# A nanobody against a metal-chelating domain protein from *Bradyrhizobium*

Target, a zinc- or iron-chelating domain-containing protein (possibly one domain of it): MGTSDERQCGDCTLCCKVMAIEALAKPVGRWCTHCKPGRGCAIYAGRPAECEAFTCLWLADGLLDQRWKPSRSKLVVTTSEDGVEIRCDPGSPNAWRREPYAAEIRAWAEEGERNDMTVVVIIGQRMILVTPEHEFDLGIIGPDERIVRELDGTKVVGATVVRATELDATSDVGGARSTG

Starting nanobody: EVQLQASGGGFVQPGGSLRLSCAASGYTRGIFAMGWFRQAPGKEREFVSAIRIFLGRKTYYADSVKGRFTISRDNSKNTVYLQMNSLRAEDTATYYCAPVDIRTLRVAPEDYDYWGQGTQVTVSS

A model of the two together, with the target as the first chain:
Amino acid sequence: MGTSDERQCGDCTLCCKVMAIEALAKPVGRWCTHCKPGRGCAIYAGRPAECEAFTCLWLADGLLDQRWKPSRSKLVVTTSEDGVEIRCDPGSPNAWRREPYAAEIRAWAEEGERNDMTVVVIIGQRMILVTPEHEFDLGIIGPDERIVRELDGTKVVGATVVRATELDATSDVGGARSTG
Amino acid sequence: EVQLQASGGGFVQPGGSLRLSCAASGYTRGIFAMGWFRQAPGKEREFVSAIRIFLGRKTYYADSVKGRFTISRDNSKNTVYLQMNSLRAEDTATYYCAPVDIRTLRVAPEDYDYWGQGTQVTVSS
């Protein structure tokens, strides 16, 4: 891999708050009942498969520097087939707007537009699609809902929310990135 | 689906150079890195090099090519190049470009089967 030492979570537990855990019926934005915040998971050896498979981008990818460690930034960055998701601790809802995070998120949005990838900030259940020229605040998004972008060429000029079962590709819209 | 087209192979003497190109002909949705694999007769396909195309520009190289090969991309990120210098007979192979999982340096997705014909590189005196 690319580093001399692998990163470790240490005292970072923020993913236990911001990520949903279906196996435990744990909603986004609330501490998992098995988590001791700032200390770790009480059931680590027997954690659900989705937790075992999860690795935040800071941990997995040495390109994000130490300021991006979730315990410091209040942001958990992950990737999906549609792009990048920045999950902000609901207790620090403006963390993503502070420097250096704001500038880097905008740079990622510029790259995303060139690569047909989305950049989404998630605060609890609230989603904001970030593009180079706009922020589309989509409000509360449920697990069965998807973002549909309206494109003018490669530029995102609008965004709406649809149910995943009602997805319709009748226009030149890039489709919801989270439909996985 | 993304369509990747490799080109630029040829015949070259040991110590020579070639430049391979990998062009994407569609959207690169779901592709965070692209790179090169090669397969010599009687051997399994092996990773050669990769470059990130989203969230940075970090490059990756197999030990056997490090220092001799350089991967790069253009500003549009539609094309990835592999500059191969100081070529050796053991570099003889068919070279394929494909999406890469930067965590494992394997093809992504794991069941990827759209390798195409590749481009032949032959190094011989």
């Amino acid at each position: 891999m690319g580093t001399s030492d692998e990163r470790q979570c240490g005292d970072c537990t923020l993913c236990c708050k911001v990520m949903a855990i279906e196996a435990l019926a744990k909603p986004v934005g609330r501490w998992c009942t098995h988590c001791k915040p700032g200390r770790g998971c009480a059931i680590y050896a027997g954690r659900p498969a989705e937790c075992e498979a999860f690795t935040c981008l800071w941990l997995a990818d040495g390109l994000l520097d130490q300021r991006w460690k979730p315990s410091r930034s209040k942001l958990v960055v992950t990737t999906s087939e549609d792009g990048v998701e920045i999950r902000c601790d609901p207790g620090s809802p403006n963390a993503w707007r502070r420097e250096p995070y704001a500038a880097e998120i905008r740079a990622w949005a510029e790259e995303g537009e060139r690569n047909d990838m989305t950049v989404v900030v998630i605060i609890g259940q609230r989603m904001i699609l970030v593009t180079p020229e706009h922020e589309f605040d989509l409000g509360i998004i449920g697990p069965d809902e998807r973002i549909v972008r309206e494109l003018d060429g490669t530029k995102v000029v609008g965004a709406t929310v649809v149910r995943a079962t009602e997805l319709d590709a009748t226009s030149d819209v890039g489709g919801a990135r989270s439909t996985g | 689906e993304v369509q990747l087209q490799a080109s630029g192979g040829g015949f070259v003497q040991p110590g020579g150079s070639l430049r391979l190109s990998c062009a994407a002909s569609g959207y690169t949705r779901g592709i965070f890195a692209m790179g090169w694999f090669r397969q010599a007769p009687g051997k399994e396909r092996e990773f050669v090099s990769a470059i990130r195309i989203f969230l940075g520009r970090k490059t990756y190289y197999a030990d056997s090519v490090k220092g001799r090969f350089t991967i790069s991309r253009d500003n549009s990120k539609n094309t990835v190049y592999l500059q191969m210098n100081s070529l050796r007979a053991e570099d003889t192979a068919t070279y394929y470009c494909a999406p890469v999982d930067i965590r494992t340096l394997r093809v992504a997705p794991e069941d990827y089967d759209y390798w195409g014909q590749g481009t032949q590189v032959t190094v011989s005196s």

Residues were numbered sequentially along each chain. Every structure and every binding outcome described here was computed; none was measured in the laboratory.

## The site and the starting contacts

The site on the target combined a greasy surface with an acidic edge. Leu57, Leu63, Val84, Trp108 and Met117 supplied much of the nonpolar surface, and Glu81, Asp82 and Asp116 the acidic edge, with Asp61 and Glu111 as further acids. Asn115 offered a polar contact, while Arg149 and Arg177 added positive charge nearby.

In the starting model, the nanobody's first loop, CDR1, lay along the acidic edge. Its Tyr27 packed against the target's Asp116, Arg29 formed a salt bridge with the same residue, and Gly30 paired backbone to backbone with Glu81. In the second loop, CDR2, Phe54 and Leu55 covered the greasy surface around Val84, and Lys58 rested on Leu63. Each design below was compared with the template, meaning the best design up to that point.

## CDR1 at Asn115 and CDR2 at Asp61

The first design placed proline in place of Thr28, in CDR1, and lysine in place of Arg52, in CDR2. Thr28 had hydrogen-bonded to the target's Asn115; Arg52 had formed a salt bridge with Asp61 and packed on Leu63. The pair was predicted to weaken binding, and the template was unchanged. The new side chains could not be placed reliably, so the contacts did not explain the result. Proline's lack of a polar side chain may have mattered, but the two replacements were never separated.

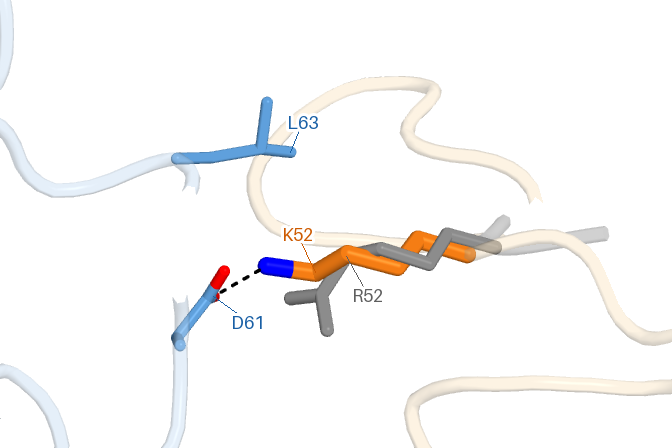
Lysine in place of Arg52 beside the target's Asp61 and Leu63, with the old side chain gray, the new one orange and the target's residues blue. Only one of the repeated predictions is pictured each time, with dashes for its possible hydrogen bonds; some don't hold up in repeat predictions, and the text doesn't count them.

The next design carried arginine in place of Thr28 and tyrosine in place of Phe32, both in CDR1. Phe32 had packed on the target's Thr79, Ser80, Gly83 and Met117. This design outperformed the template in silico and became the new template. Arg28 kept the hydrogen bond to Asn115. Tyr32 still packed on Thr79, Gly83 and Met117, and its side chain also hydrogen-bonded to the backbone of Ser80 and Gly83, while Phe54 lost its packing on Gly83. Tyrosine's polar hydroxyl, added to an aromatic ring, was a likely contributor.

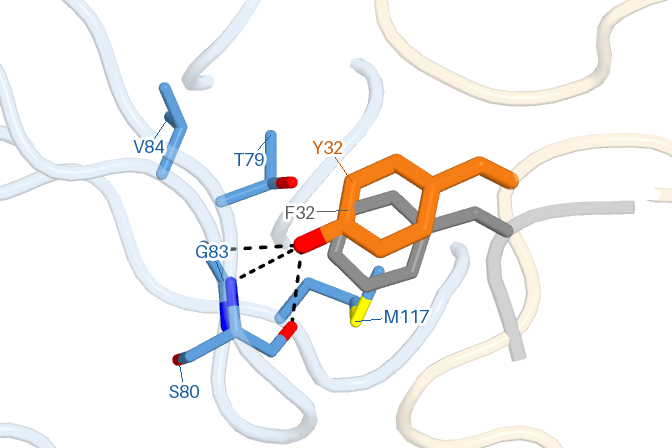
Tyrosine in place of Phe32, with the target's Thr79, Ser80, Gly83, Val84 and Met117.

Three replacements followed together: asparagine in place of Arg28, and tyrosine in place of both Ile53 and Gly56 in CDR2. Arg28 had bonded to the target's Asn115, as had the backbone of Ile53, whereas Gly56 had made only slight contact with Leu63 and Glu111. The combination was computed to be unfavorable, and the template stayed. No dependable contacts emerged for the new residues. Two bulky rings may have been hard to accommodate, though this remained an inference.

## The acidic edge and the greasy surface

Another design combined phenylalanine in place of Tyr27, glutamine in place of Arg29 and leucine in place of Phe54. Tyr27 had no steady contact with the target in this template. Arg29 packed on Glu81 and Asp82 and formed salt bridges with Asp82 and Asp116, despite the like charge of Arg149 nearby. Phe54 packed on Val84, Trp108, Glu111, Gly112 and Met117. The design was predicted to weaken binding greatly and was set aside. Its new contacts could not be modelled with confidence, but glutamine carries no charge to pair with the acids, which probably contributed.

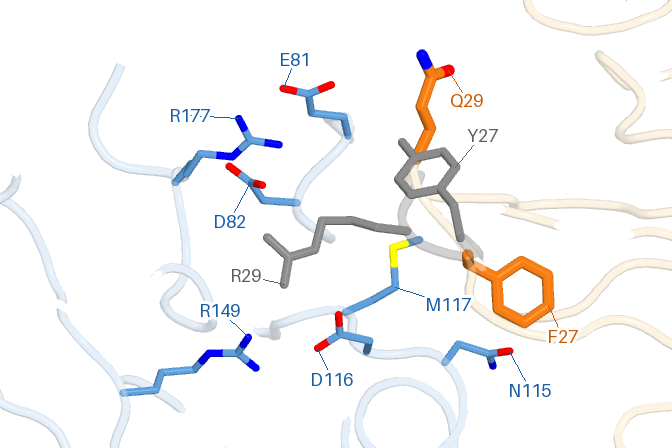
Phenylalanine in place of Tyr27 and glutamine in place of Arg29, laid onto the template's pose, with the target's Glu81, Asp82, Asn115, Asp116, Met117, Arg149 and Arg177.

Arginine in place of Tyr32 was then paired with lysine in place of Ile53. Tyr32 had its packing and backbone-directed hydrogen bonds at Thr79, Ser80, Gly83 and Met117 of the target; Ile53 had its own backbone bond to Asn115. In silico the design underperformed by a wide margin, leaving the template as it was. The modelled placement was unreliable. Both replacements put a charge where an uncharged side chain had been, a plausible but unisolated cause.

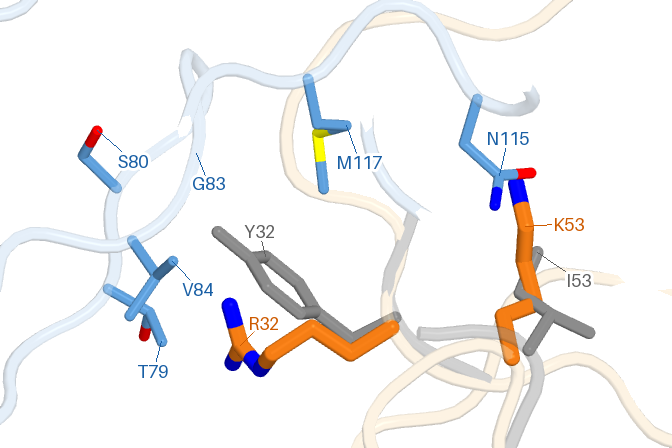
Arginine in place of Tyr32 and lysine in place of Ile53, laid onto the template's pose, with the target's Thr79, Ser80, Gly83, Val84, Asn115 and Met117.

The following design had methionine in place of Arg28 and glycine in place of Leu55. Arg28 had bonded to the target's Asn115. In CDR2, Leu55 had packed on Val84 and Trp108, and its backbone had hydrogen-bonded to Glu111. The pair was computed to be strongly unfavorable and was not kept. No trustworthy contacts were available. Glycine has no side chain with which to cover the target's nonpolar surface, a likely part of the loss.

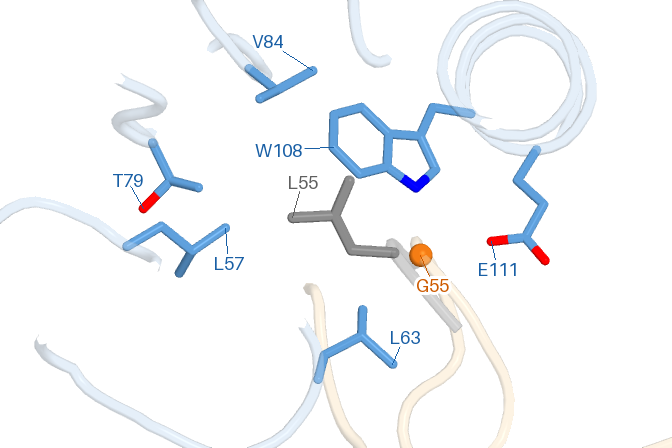
Glycine in place of Leu55, laid onto the template's pose, with the target's Leu57, Leu63, Thr79, Val84, Trp108 and Glu111.

Leucine in place of Arg28 came next, together with arginine in place of Phe54. The first residue had held the bond to the target's Asn115, and the second had packed across Val84, Trp108, Glu111, Gly112 and Met117. Predicted binding was much weaker, so the template remained. The new contacts were again uncertain. Replacing an aromatic ring with a charged chain probably suited the surface around Trp108 and Met117 poorly, even with Glu111 nearby.

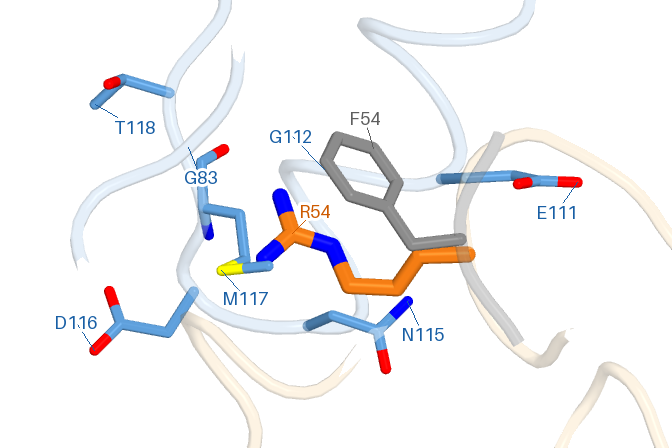
Arginine in place of Phe54, laid onto the template's pose, with the target's Gly83, Glu111, Gly112, Asn115, Asp116, Met117 and Thr118.

A further design held histidine in place of Arg28 and arginine in place of Tyr32. These sites had contacted the target's Asn115 and the Thr79, Ser80, Gly83 and Met117 patch, respectively. The design was predicted to weaken binding, and the template did not change. The model did not settle the new contacts. Arginine lacks the aromatic ring of Tyr32, which may have cost packing, but the effect of histidine could not be separated.

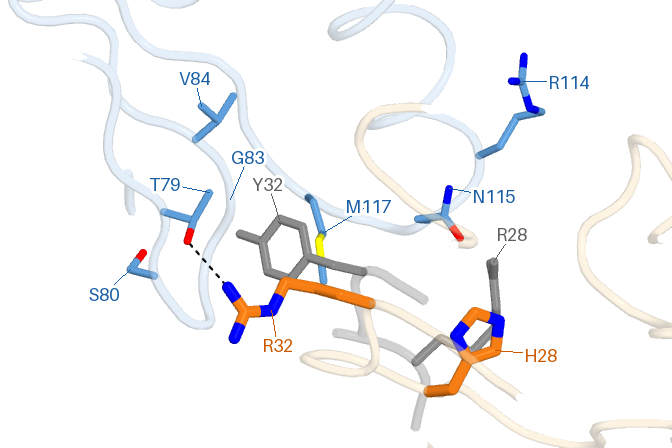
Histidine in place of Arg28 and arginine in place of Tyr32, with the target's Thr79, Ser80, Gly83, Val84, Arg114, Asn115 and Met117.

## CDR2 between Trp108 and Leu63

Valine in place of Leu55 was joined by glycine in place of Lys58, near the end of CDR2. Leu55 had packed on the target's Val84 and Trp108 and bonded through its backbone to Glu111; Lys58 had made only a light contact with Gly62. The pair was predicted to strengthen binding and became the template. Val55 retained the packing but not the backbone bond, and Gly58 lightly met Leu63. Tyr27 gained packing on Asp116, while Ile53 lost its backbone bond to Asn115. Valine preserved the nonpolar character of position 55, but the contacts did not account for the improvement.

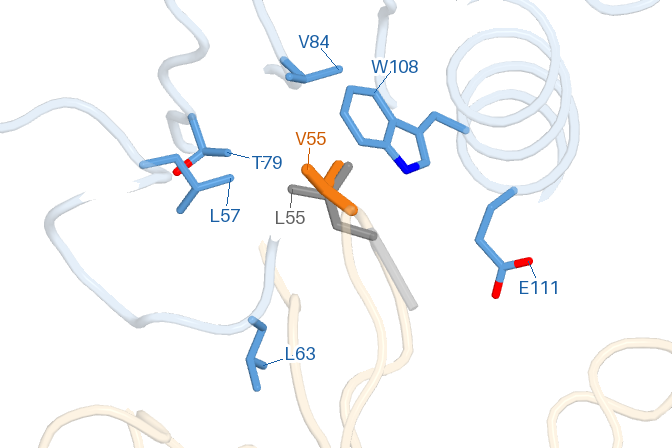
Valine in place of Leu55, with the target's Leu57, Leu63, Thr79, Val84, Trp108 and Glu111.

Threonine in place of Ile53 and asparagine in place of Gly56 were introduced together. In this template both old residues made only slight contacts, Ile53 with the target's Glu111 and Gly56 with Leu64 and Trp108. The design was nevertheless computed to be far less favorable, and the template was retained. Neither new residue had a dependable placement. Both replacements added polarity, but such light prior contacts did not explain so large a loss.

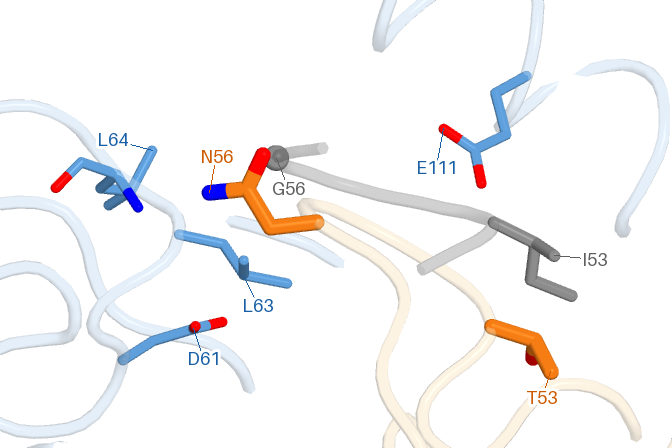
Threonine in place of Ile53 and asparagine in place of Gly56, with the target's Asp61, Leu63, Leu64 and Glu111.

## CDR1 along the acidic edge

Arginine in place of Tyr27 accompanied lysine in place of Arg29. Tyr27 had packed on the target's Asn115, Asp116 and Thr154. Arg29 had formed salt bridges with Asp82 and Asp116 and a side-chain hydrogen bond to the backbone of Asp116, with Arg149 close by. The design outperformed in silico and became the template. Arg27 made no steady contact. Lys29 packed on Asp82 and Met117 and formed salt bridges with Asp82 and Asp172, still near Arg149. Keeping a positive charge at position 29 probably suited the acids, although the contacts did not show what arginine at position 27 contributed.

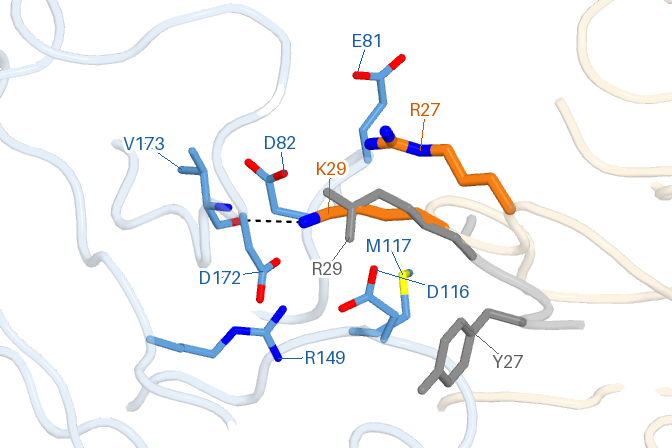
Arginine in place of Tyr27 and lysine in place of Arg29, with the target's Glu81, Asp82, Asp116, Met117, Arg149, Asp172 and Val173.

Lysine in place of Arg28 was then combined with alanine in place of Arg103, in the third loop, CDR3. Arg28 had bonded to the target's Asn115, and Arg103 had packed on Ala60 and Asp61. Predicted binding was essentially level, and the template was not replaced. Lys28 bonded to Asn115 through its backbone and packed on it, while Ala103 only grazed Ala60. The smaller alanine plausibly gave up packing at little net cost, though opposing effects could not be excluded.

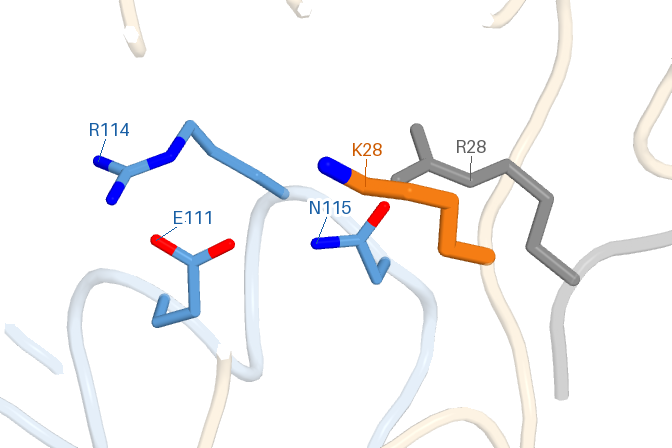
Lysine in place of Arg28, with the target's Glu111, Arg114 and Asn115.

Lysine next appeared in place of both Gly30 and Gly56. Gly30 had formed a backbone-to-backbone hydrogen bond with the target's Glu81; Gly56 had only skimmed Trp108. The design was predicted to weaken binding severely and was not carried forward. Lys30 packed on Glu81, Asp82 and Met117, and its side chain hydrogen-bonded to the backbone of Asp116. Lys56 packed on Leu63 and formed a salt bridge with Glu104. Phe54 gained packing on Val84, and Arg73 a hydrogen bond to Asn115. Yet the whole pose shifted, and Lys29 lost its salt bridge with Asp82 and its packing on Met117. The size of the added side chains may have forced that shift.

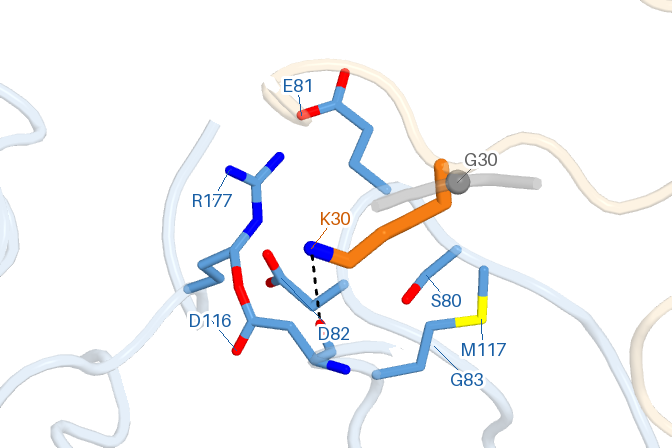
Lysine in place of Gly30, with the target's Ser80, Glu81, Asp82, Gly83, Asp116, Met117 and Arg177.

The next pair was methionine in place of Tyr32 and leucine in place of Ile53. Tyr32 had packed on the target's Thr79 and Met117 and bonded to the backbone of Ser80 and Gly83; Ile53 had lightly touched Glu111 and Asn115. The design underperformed in silico, so the template stood. Met32 packed only on Thr79, whereas Leu53 kept the same light contacts. Phe54 gained packing on Val84, and Lys29 lost its packing on Met117. Methionine's lack of a hydroxyl was a likely factor.

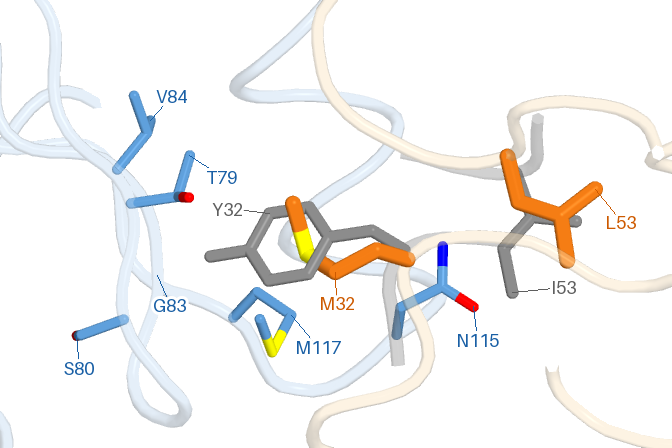
Methionine in place of Tyr32 and leucine in place of Ile53, with the target's Thr79, Ser80, Gly83, Val84, Asn115 and Met117.

Serine in place of Lys29 was tested alongside lysine in place of Phe54. Lys29 had its salt bridges with the target's Asp82 and Asp172, and Phe54 had packed on Trp108, Glu111, Gly112 and Met117. The combination was computed to be highly unfavorable and was dropped. The new contacts could not be assigned. Serine lacks the charge and lysine the aromatic ring of the residue it replaced; either loss, or both, could have contributed.

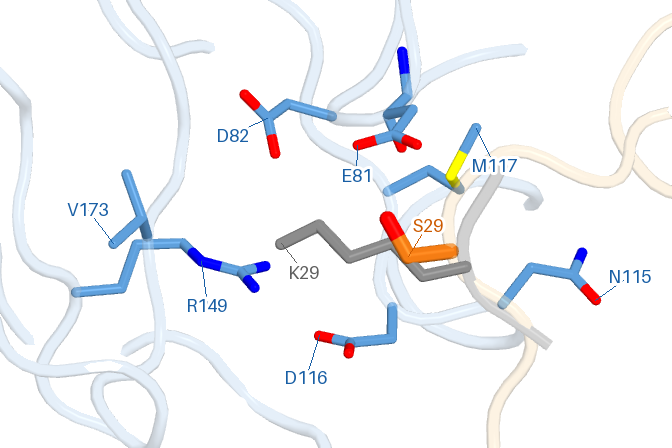
Serine in place of Lys29, laid onto the template's pose, with the target's Glu81, Asp82, Asn115, Asp116, Met117, Arg149 and Val173.

A triple design had threonine in place of Arg28, arginine in place of Lys29 and phenylalanine in place of Tyr32. The old residues had contacted, in turn, the target's Asn115; Asp82, Met117 and Asp172; and the patch from Thr79 to Gly83 with Met117. The design was predicted to weaken binding, leaving the template in place. Thr28 kept the bond to Asn115, but Arg29 kept only the salt bridge with Asp82. Phe32 packed on Thr79, Ser80, Gly83 and Met117 without the hydrogen bonds of tyrosine, and Phe54 gained packing on Val84. The missing hydroxyl probably mattered, though three changes were entangled.

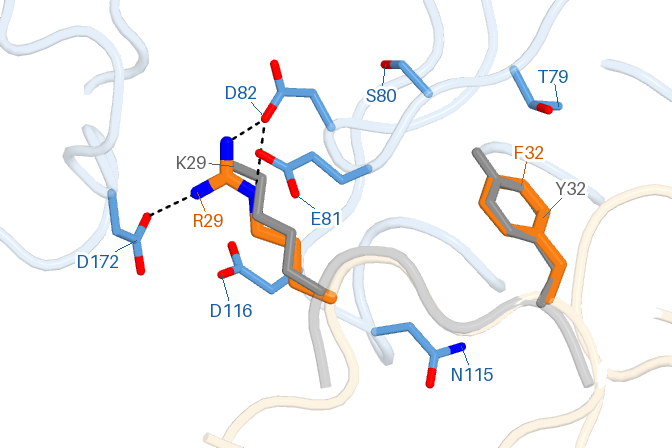
Arginine in place of Lys29 and phenylalanine in place of Tyr32, with the target's Thr79, Ser80, Glu81, Asp82, Asn115, Asp116 and Asp172.

## The Thr79 patch, Leu63 and CDR3

Phenylalanine in place of Tyr32 was also combined with leucine in place of Val55. Tyr32 had made its usual packing and hydrogen bonds; Val55 had packed on the target's Val84 and Trp108, with a backbone bond to Glu111. The pair was computed to be unfavorable and was not adopted. Phe32 still packed on Thr79 and Met117 but lost both hydrogen bonds. Leu55 reproduced every contact of valine, and Lys29 lost its packing on Met117. Loss of the tyrosine hydroxyl was the more visible candidate, not a proven cause.

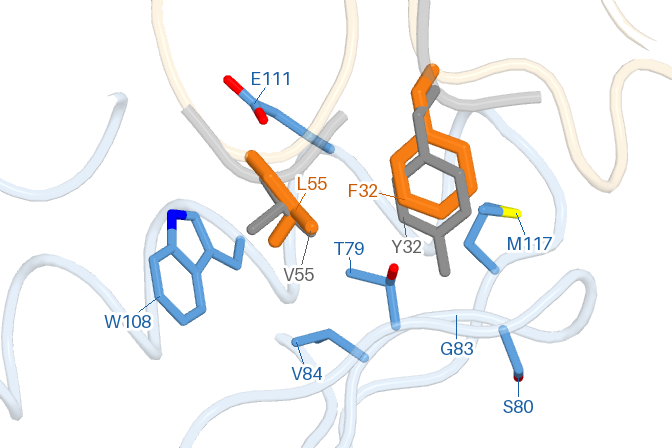
Phenylalanine in place of Tyr32 and leucine in place of Val55, with the target's Thr79, Ser80, Gly83, Val84, Trp108, Glu111 and Met117.

Valine in place of Arg57, in CDR2, was introduced with leucine in place of Ala108 and asparagine in place of Pro109, both in CDR3. Arg57 had only brushed the target's Leu63, and the two CDR3 residues had no steady contact. The design was predicted to strengthen binding and became the template. Val57 formed a backbone-to-backbone hydrogen bond with Leu63, while Leu108 and Asn109 still made no steady contact. Elsewhere, Arg28 gained a side-chain bond to the backbone of Arg114, and Asn75 a hydrogen bond to Glu111; Lys29 lost its packing on Met117. The added bonds may have helped, but no single replacement could be credited.

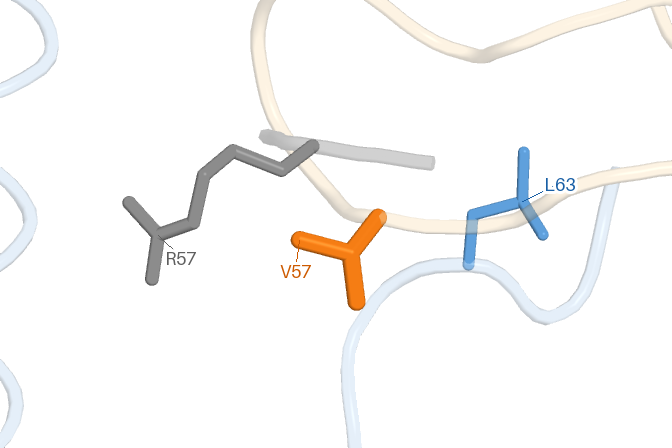
Valine in place of Arg57, with the target's Leu63.

## The completed interface

This last design was the best overall, and its binding was predicted to be far stronger than that of the starting nanobody: EVQLQASGGGFVQPGGSLRLSCAASGRRKGIYAMGWFRQAPGKEREFVSAIRIFVGVGTYYADSVKGRFTISRDNSKNTVYLQMNSLRAEDTATYYCAPVDIRTLRVLNEDYDYWGQGTQVTVSS

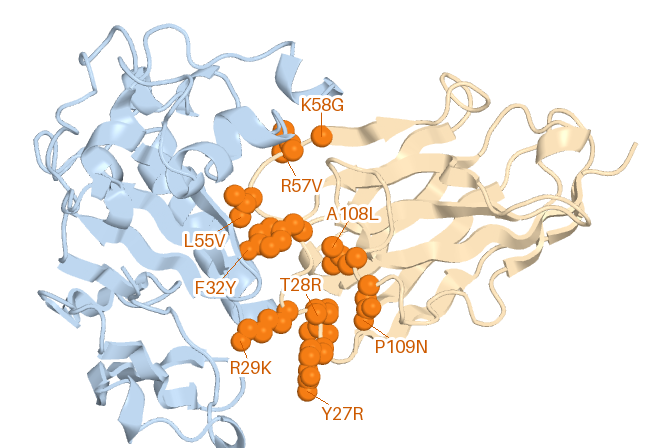
The whole final complex, with the target pale blue, the binder pale orange and the side chains that differ from the start shown as orange spheres.

## What this target wants from a binder

The predictions favored a binder that met the acidic edge with positive charge and the greasy surface with nonpolar side chains. At position 29, arginine and lysine both formed salt bridges with the target's acids, and lysine was in the final design. Designs with glutamine or serine there fared far worse, always with other changes present.

Position 28 favored a long, positively charged side chain near the target's Asn115. Arginine was kept, and lysine appeared in a design that was about level. Proline, asparagine, methionine, leucine, histidine and a return to threonine all occurred in weaker designs. Threonine could still bond to Asn115, so that contact alone did not explain the preference.

Position 32 favored tyrosine, which combined ring packing with hydrogen bonds to the backbone of the target's Ser80 and Gly83. Every design that replaced it with phenylalanine, methionine or arginine was predicted to be weaker, though never as a single change.

In CDR2, phenylalanine at position 54 was best retained against the target's Trp108 and Met117; leucine, arginine and lysine all appeared in much weaker designs. Position 55 favored a nonpolar side chain. Valine was kept, but its advantage over leucine was not isolated, while glycine was best avoided. Isoleucine at position 53 and glycine at positions 30 and 56 were also safest left alone, since every design that changed them was predicted to be weaker. Bulk at the two glycines was a particular risk.

Other preferences were less certain. Arg52 was worth keeping for its salt bridge with the target's Asp61, although its only replacement came with proline at position 28. Arg27, Gly58, Val57, Leu108 and Asn109 arrived in favorable combinations, so their separate contributions remained unknown. Arg103 seemed the most open to change, with the caution that its one replacement was also paired.